The target is a DUF5615 family PIN-like protein from an Ignavibacteria bacterium.

Target sequence: MSLLFDNNLSVKLVQLLSDCFPGSVHVIDIGMQNSNDLDIWKYAKDKDLTIVSKDKDFYHLSSALGSPPKLIWMIVGNCKIMDTVDIIRTNQEEIIDFILGGKDMLVLERSQI

Starting nanobody, numbered sequentially along the chain: QVQLQESGGGLVQAGGSLRLSCAASGRTSGILFMGWYRQAPGKERELVATIDGDGGPFYADSVRGRFTIARDNAKNTVYLQMNSLNPEDTAVYYCNAVRRSDTGNQVENYWGQGTQVTVSS

The two are predicted to dock like this:
């Protein structure tokens, strides 16, 4: 299961999540940090990557075009990198089921206290 | 399930206006967004406009300034006012709702049947 992290997420997520999502990349790692969202979308489709982003534009692309690629849309606001790691790790089994399943989009939110 | 019923399509001359309506029924709690997409023959479906539960609109660049999306929460209905139409706006317009599942974090897209908008030169 390989993820593609968008610019609005830290490049450090690749290493911090390498135990559960090996082979994941950030748009910086593939030289697409300045690419428009449609080009990133097509890259993820070609490489069988699941996009992880906070960006509403990817939600709109997912709705219009459907999977592939699949989209994990994080509605988490401004949170620390380790909070993002914890959200992804806590939801690891659901993320895997989602990637293997038939749905186009998964929404991850931060739990309210 | 969510059911979406569209209305308001038709034939109009360039420069004209149309108003599309979409009423949502069924399990409407959990809807994150409603909106309009369009598909011309031989093209992929593309975003036109969306609106969230707080009334925040979003528009594709191609329609910004010409189209207005609005929501009537009491009627679970969204409207698309389309002004200054040109032949490139000719497409089937689909109402969409994005709803979070009752369990888990996966979401589903619901689509209306589509309504044809034809703009003649």

Every structure and outcome here is a computed prediction, and none has been tested in the lab.

The first step is Q106D, in the binder's CDR3 loop, where glutamine rests against the target's F98, K103 and L106. The mutation may make the binder less potent than the baseline, which for now is the starting design. The model cannot settle on a bound position. Aspartate may be too short to cover this largely greasy patch.

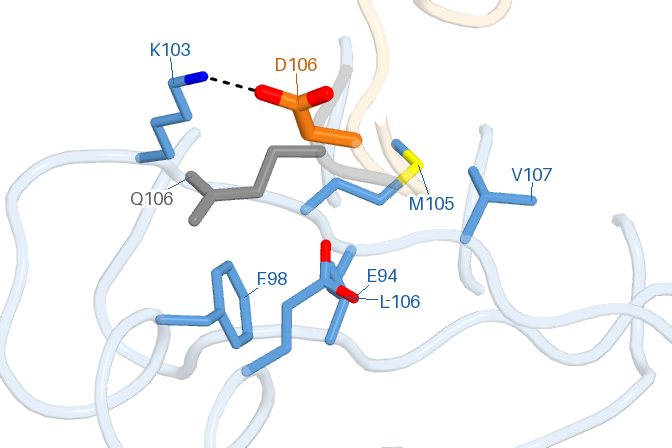
Q106D near the target's F98, K103 and L106, with the old side chain gray, the new one orange and target residues blue. Here and below, any dashes link polar atoms that lie close in one sampled model; a bond that most other predictions lack is treated as absent in the text.

Next comes N105W+N109H, also in CDR3. N105 hydrogen-bonds to the target's E94 and pairs backbones with its V107, while N109 hydrogen-bonds to the target's S63. Predicted affinity worsens. No reliable complex emerges, and either ring could be too bulky to replace a small amide.

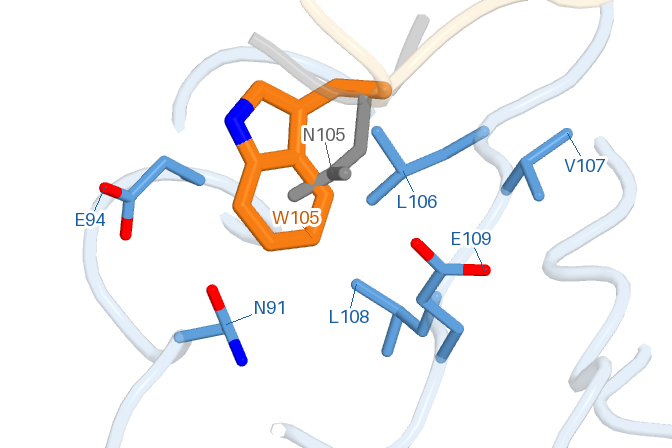
N105W beside the target's E94, L106 and V107.

F33M+F58L replaces two aromatics. F33, in CDR1, lies against the target's K56, Y59 and W73, and F58, in CDR2, against its H60. The variant is a weaker predicted binder than the baseline. Its placement is uncertain, and the two mutations cannot be judged separately.

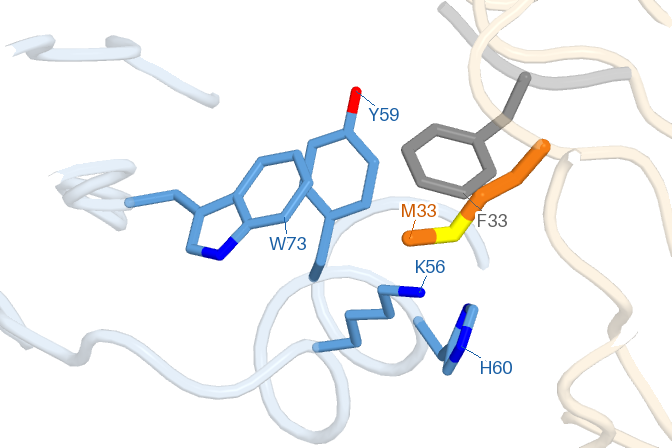
F33M among the target's K56, Y59 and W73.

L32F+G104P changes a CDR1 leucine that grazes the target's V107 and a CDR3 glycine that grazes its E94. In the model, the pair disfavors binding. With no dependable pose, a crowded ring and a stiffened loop both remain possible causes.

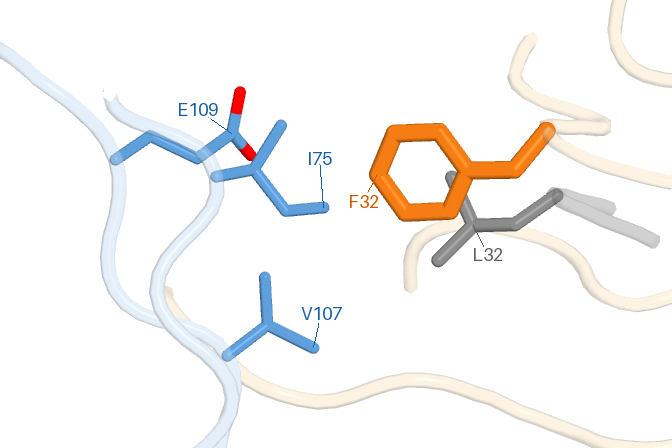
L32F near the target's I75, V107 and E109.

N96L alters the base of CDR3, where asparagine only brushes the target's Y59. It probably impairs binding, according to the prediction. The docking is unresolved, and so faint a contact explains little.

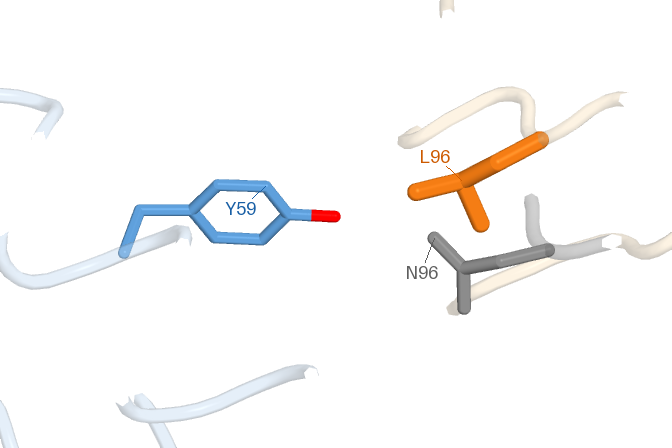
N96L next to the target's Y59.

T50R replaces a CDR2 threonine that hydrogen-bonds to the target's H60. The variant is expected to bind less tightly than the baseline. The model finds no convincing fit, perhaps because arginine is too long and brings positive charge near the target's K56.

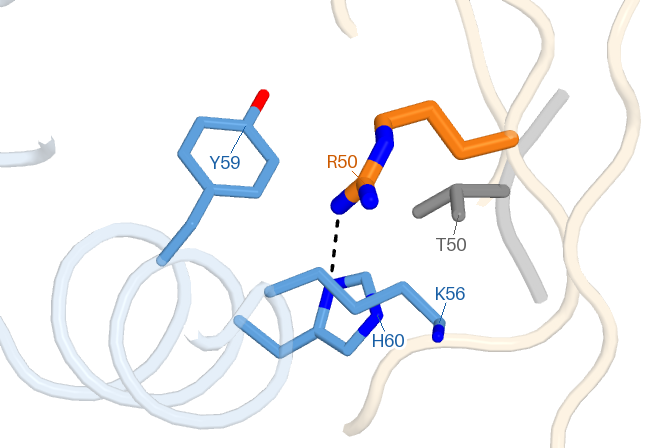
T50R with the target's K56, Y59 and H60.

E108D shortens a CDR3 glutamate that leans on the target's K103 and forms a salt bridge with it. This may make the binder more potent, the prediction suggests, and it becomes the baseline. D108 keeps the salt bridge, and a shorter side chain plausibly gives up less freedom to form it.

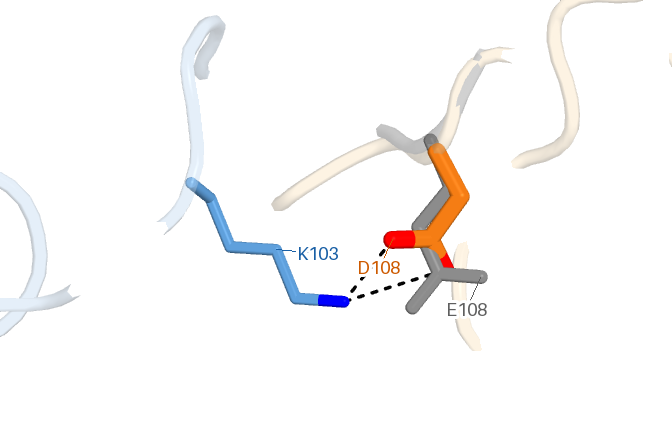
E108D beside the target's K103.

N105H+D108E restores that glutamate and replaces the asparagine that bonds to the target's E94 and V107 and touches its L106 and L108. Predicted affinity falls sharply. No trustworthy pose remains. The reversal presumably costs something, and histidine may disrupt the asparagine's bonds as well.

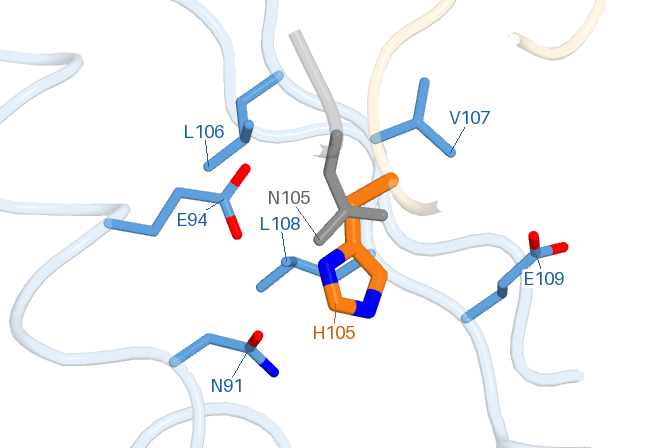
N105H near the target's N91, E94 and V107.

T103Y changes a CDR3 residue with no lasting contact to the target. The variant is predicted to be about equivalent to the baseline, and is not kept. Tyrosine finds no steady partner either, which likely explains the indifference.

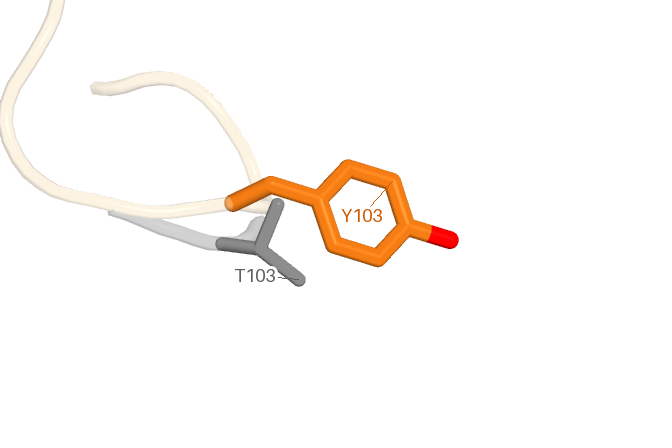
T103Y, with no target residue close enough to draw.

One position along, G104Y replaces the glycine that skims the target's E94. It strongly disfavors binding in the model. The binder has no well-defined placement, suggesting that this part of the loop cannot accommodate a large ring.

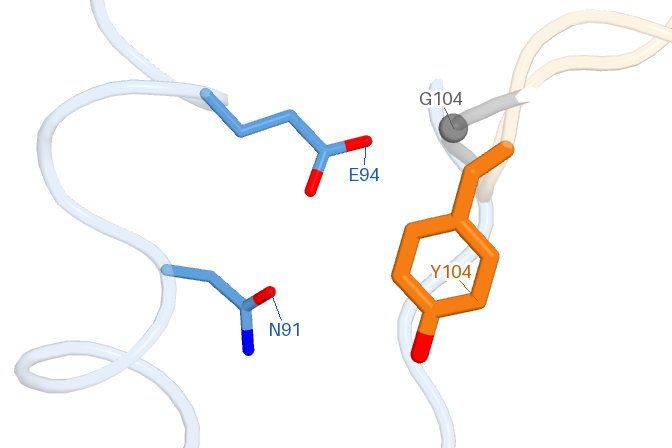
G104Y near the target's N91 and E94.

R100G removes a CDR3 arginine that forms a salt bridge with the target's E109. Binding is predicted to suffer badly. Glycine makes no stable contact, and a new hydrogen bond from the binder's N105 to the target's Q112 does not compensate. The lost charge pair and a floppier loop could both matter.

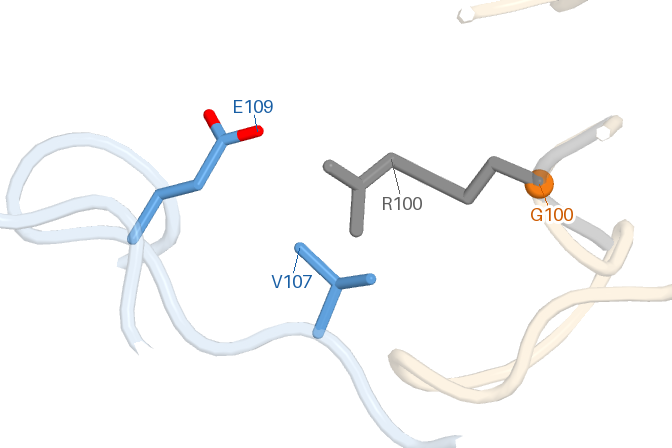
R100G with the target's V107 and E109.

F58T swaps out the CDR2 ring resting on the target's H60. The variant is expected to bind more tightly and becomes the baseline. T58 still touches H60 and now meets the target's K56 with a hydrogen bond, while the binder's N105 gains one to the target's N91. A small hydroxyl side chain seems to suit this polar spot.

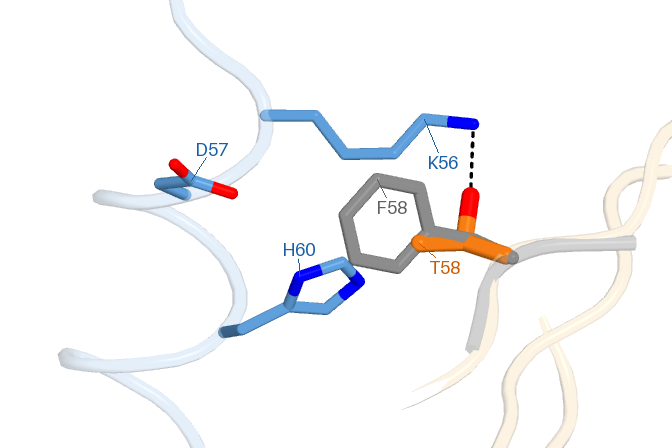
F58T beside the target's K56, D57 and H60.

V107I enlarges a CDR3 valine that pairs backbones with the target's M105 and nestles against both M105 and the target's own V107. The model suggests a far less potent binder. Isoleucine keeps those contacts, but the binder's R100 loses a hydrogen bond to the backbone of the target's V107, and its N105 loses hold of the target's N91 and L108. The extra carbon may nudge the loop out of place.

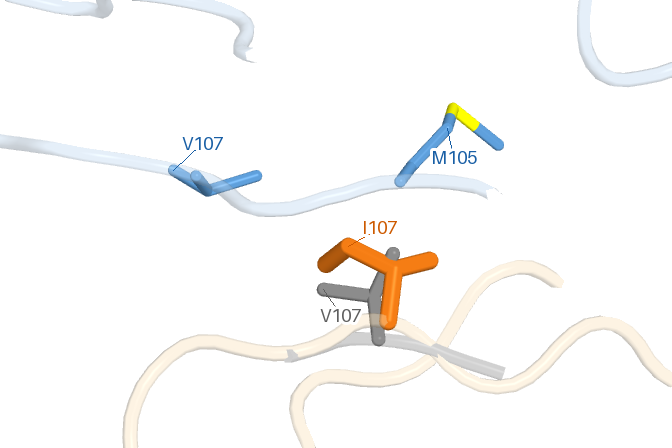
The binder's V107I against the target's M105 and V107.

F33M+Q106E revisits two positions. F33 now touches the target's Y59, W73 and I75, and Q106 its F98, K103 and L106. Predicted affinity improves, and both mutations enter the baseline. M33 retains Y59 and W73, and E106 keeps glutamine's contacts, with a reach that aspartate lacks. The binder's D52 gains a salt bridge to the target's K56, though T58 loses its hydrogen bond there and D108 sits less snugly on the target's K103. The new bridge may help, but neither mutation can be credited alone.

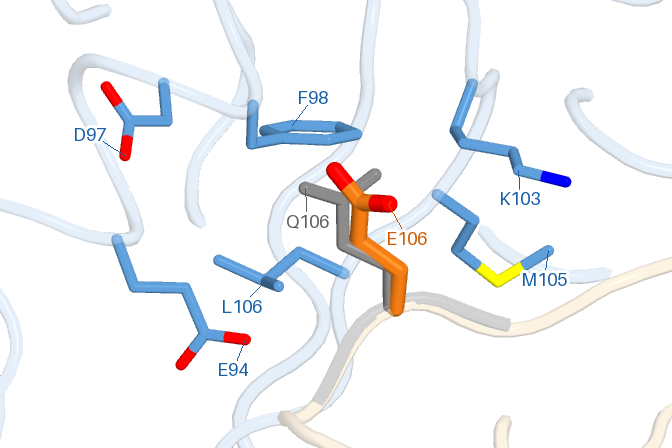
Q106E near the target's F98, K103 and L106.

M33E+T50L changes the methionine lying on the target's Y59 and W73, and the threonine that touches Y59 and hydrogen-bonds to the target's H60. The variant is a much weaker predicted binder. E33 bonds to the target's K56 and Y59 but leaves W73, and L50 makes only glancing contact. The binder's D52 bridge goes too, as do its L32 and T58 contacts with the target's V107 and H60. The swap of polar and greasy character apparently costs more than the new bonds repay.

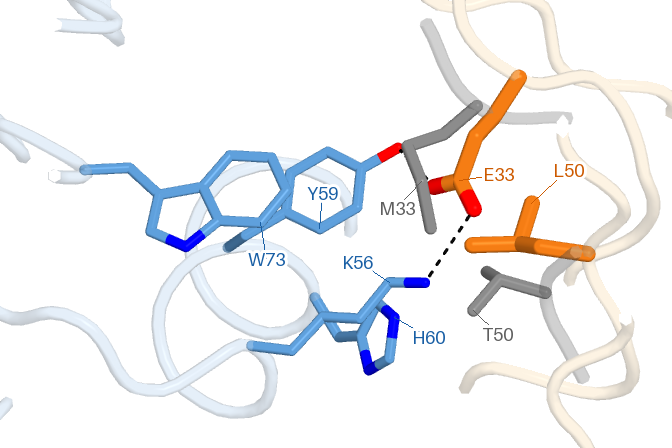
M33E+T50L among the target's K56, Y59, H60 and W73.

N105D puts a charge on the residue that hydrogen-bonds to the target's E94. In the model, it disfavors binding. The backbone bonds survive, but the side-chain bond gives way to two negative charges close together, which probably repel.

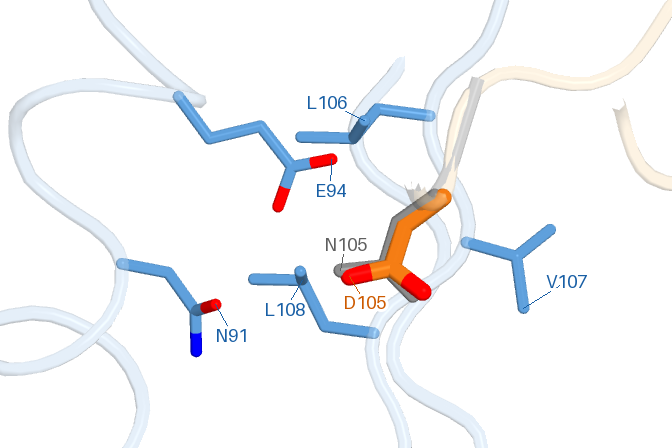
N105D beside the target's N91, E94 and V107.

D52K reverses the charge of the CDR2 residue bridging to the target's K56. It probably impairs binding, by the model's estimate. K52 finds no steady partner, and the binder's L32, M33 and T50 each give up contact, although T58 settles against K56. Losing the attraction to that lysine is the likely cause.

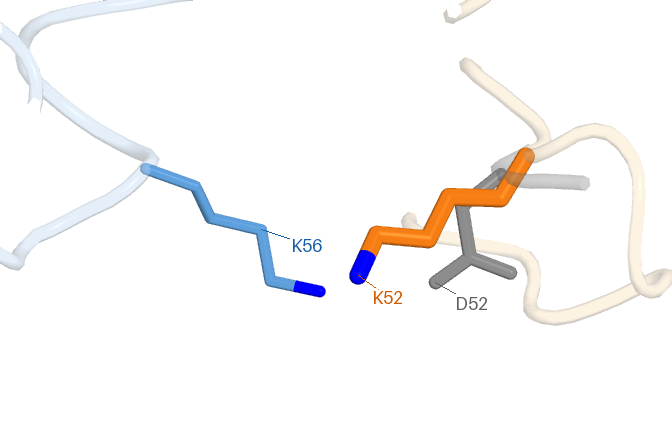
D52K near the target's K56.

T50Q+G56A changes the threonine bonded to the target's H60 and a CDR2 glycine that brushes its K56. The variant is expected to bind far less tightly than the baseline. Q50 hydrogen-bonds to the target's Y59 and H60, and the binder's T58 regains its bond to K56. However, A56 has no steady contact, the D52 bridge breaks, and the binder's L32 and R100 lose contacts with the target's V107. Either larger residue might be displacing the binder.

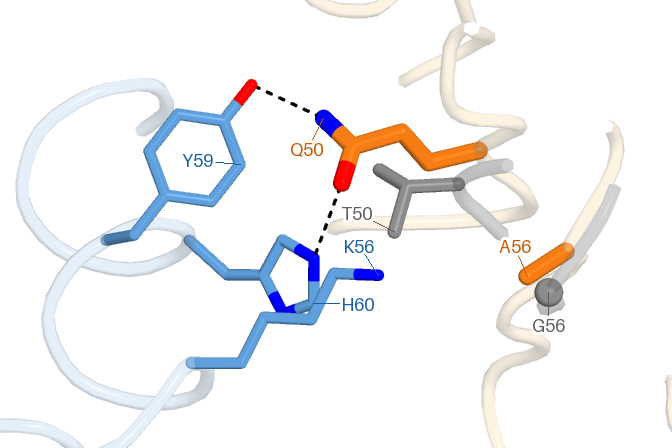
T50Q+G56A with the target's K56, Y59 and H60.

G104T+E106Y replaces the glycine skimming the target's E94 and the glutamate lying across its F98, K103 and L106. The pair may make the binder more potent, as modelled, and is carried forward. T104 still only skims E94. Y106 keeps glutamate's contacts, reaches E94 and hydrogen-bonds to the backbone of F98, while the binder's R100 loses its bond to the backbone of the target's V107. A ring with a polar tip plausibly suits this patch, though the two mutations are not tested apart.

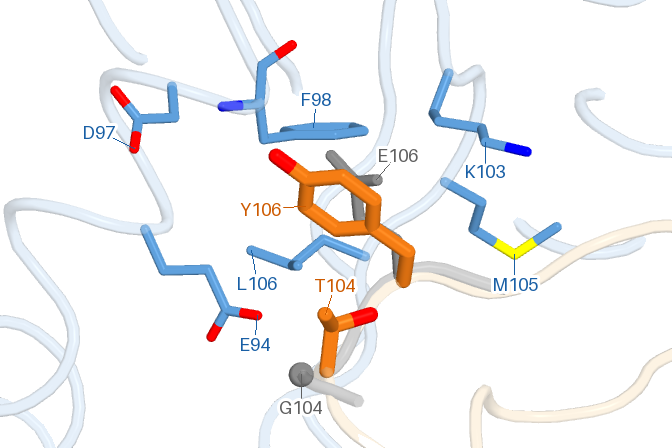
G104T+E106Y near the target's E94, F98, K103 and L106.

That design is the best of the run. It carries F33M, F58T, G104T, Q106Y and E108D, and is predicted to bind far better than the start, with a confidently modelled interface.

Final sequence: QVQLQESGGGLVQAGGSLRLSCAASGRTSGILMMGWYRQAPGKERELVATIDGDGGPTYADSVRGRFTIARDNAKNTVYLQMNSLNPEDTAVYYCNAVRRSDTTNYVDNYWGQGTQVTVSS

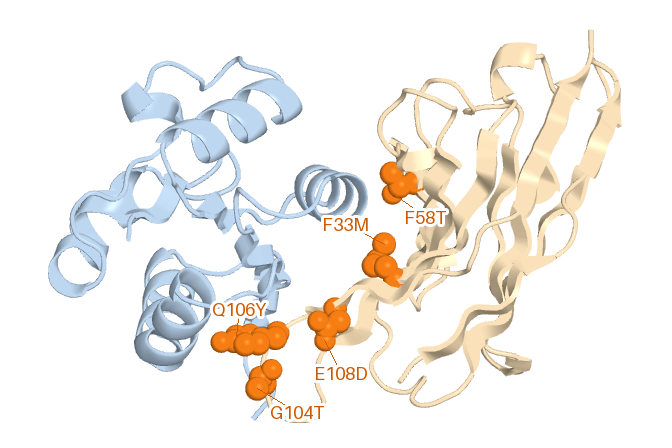
The final complex, with the target pale blue, the binder pale orange and side chains that differ from the start as orange spheres.

The predictions favor a CDR3 that pairs backbones with the target's M105 and V107. The binder does best with a neutral asparagine at 105 for the target's N91 and E94, a side chain long enough at 106 to cover its F98 and L106, valine at 107, and aspartate at 108 for its K103. Tyrosine at 106 and threonine at 104 work as a pair. Arginine at 100 looks worth keeping, although its salt bridge is not among the final contacts.

Around the target's K56, Y59, H60 and W73, the predictions favor a hydrophobic residue such as methionine at binder position 33, threonines at 50 and 58, and aspartate at 52. The binder's N109 and its framework residues Y37, E44, L47 and W111 complete the interface along the target's H60, S63, A64 and L65. They argue against a large ring at binder position 104, extra bulk at 50 or 107, an acid at 105 and a positive charge at 52.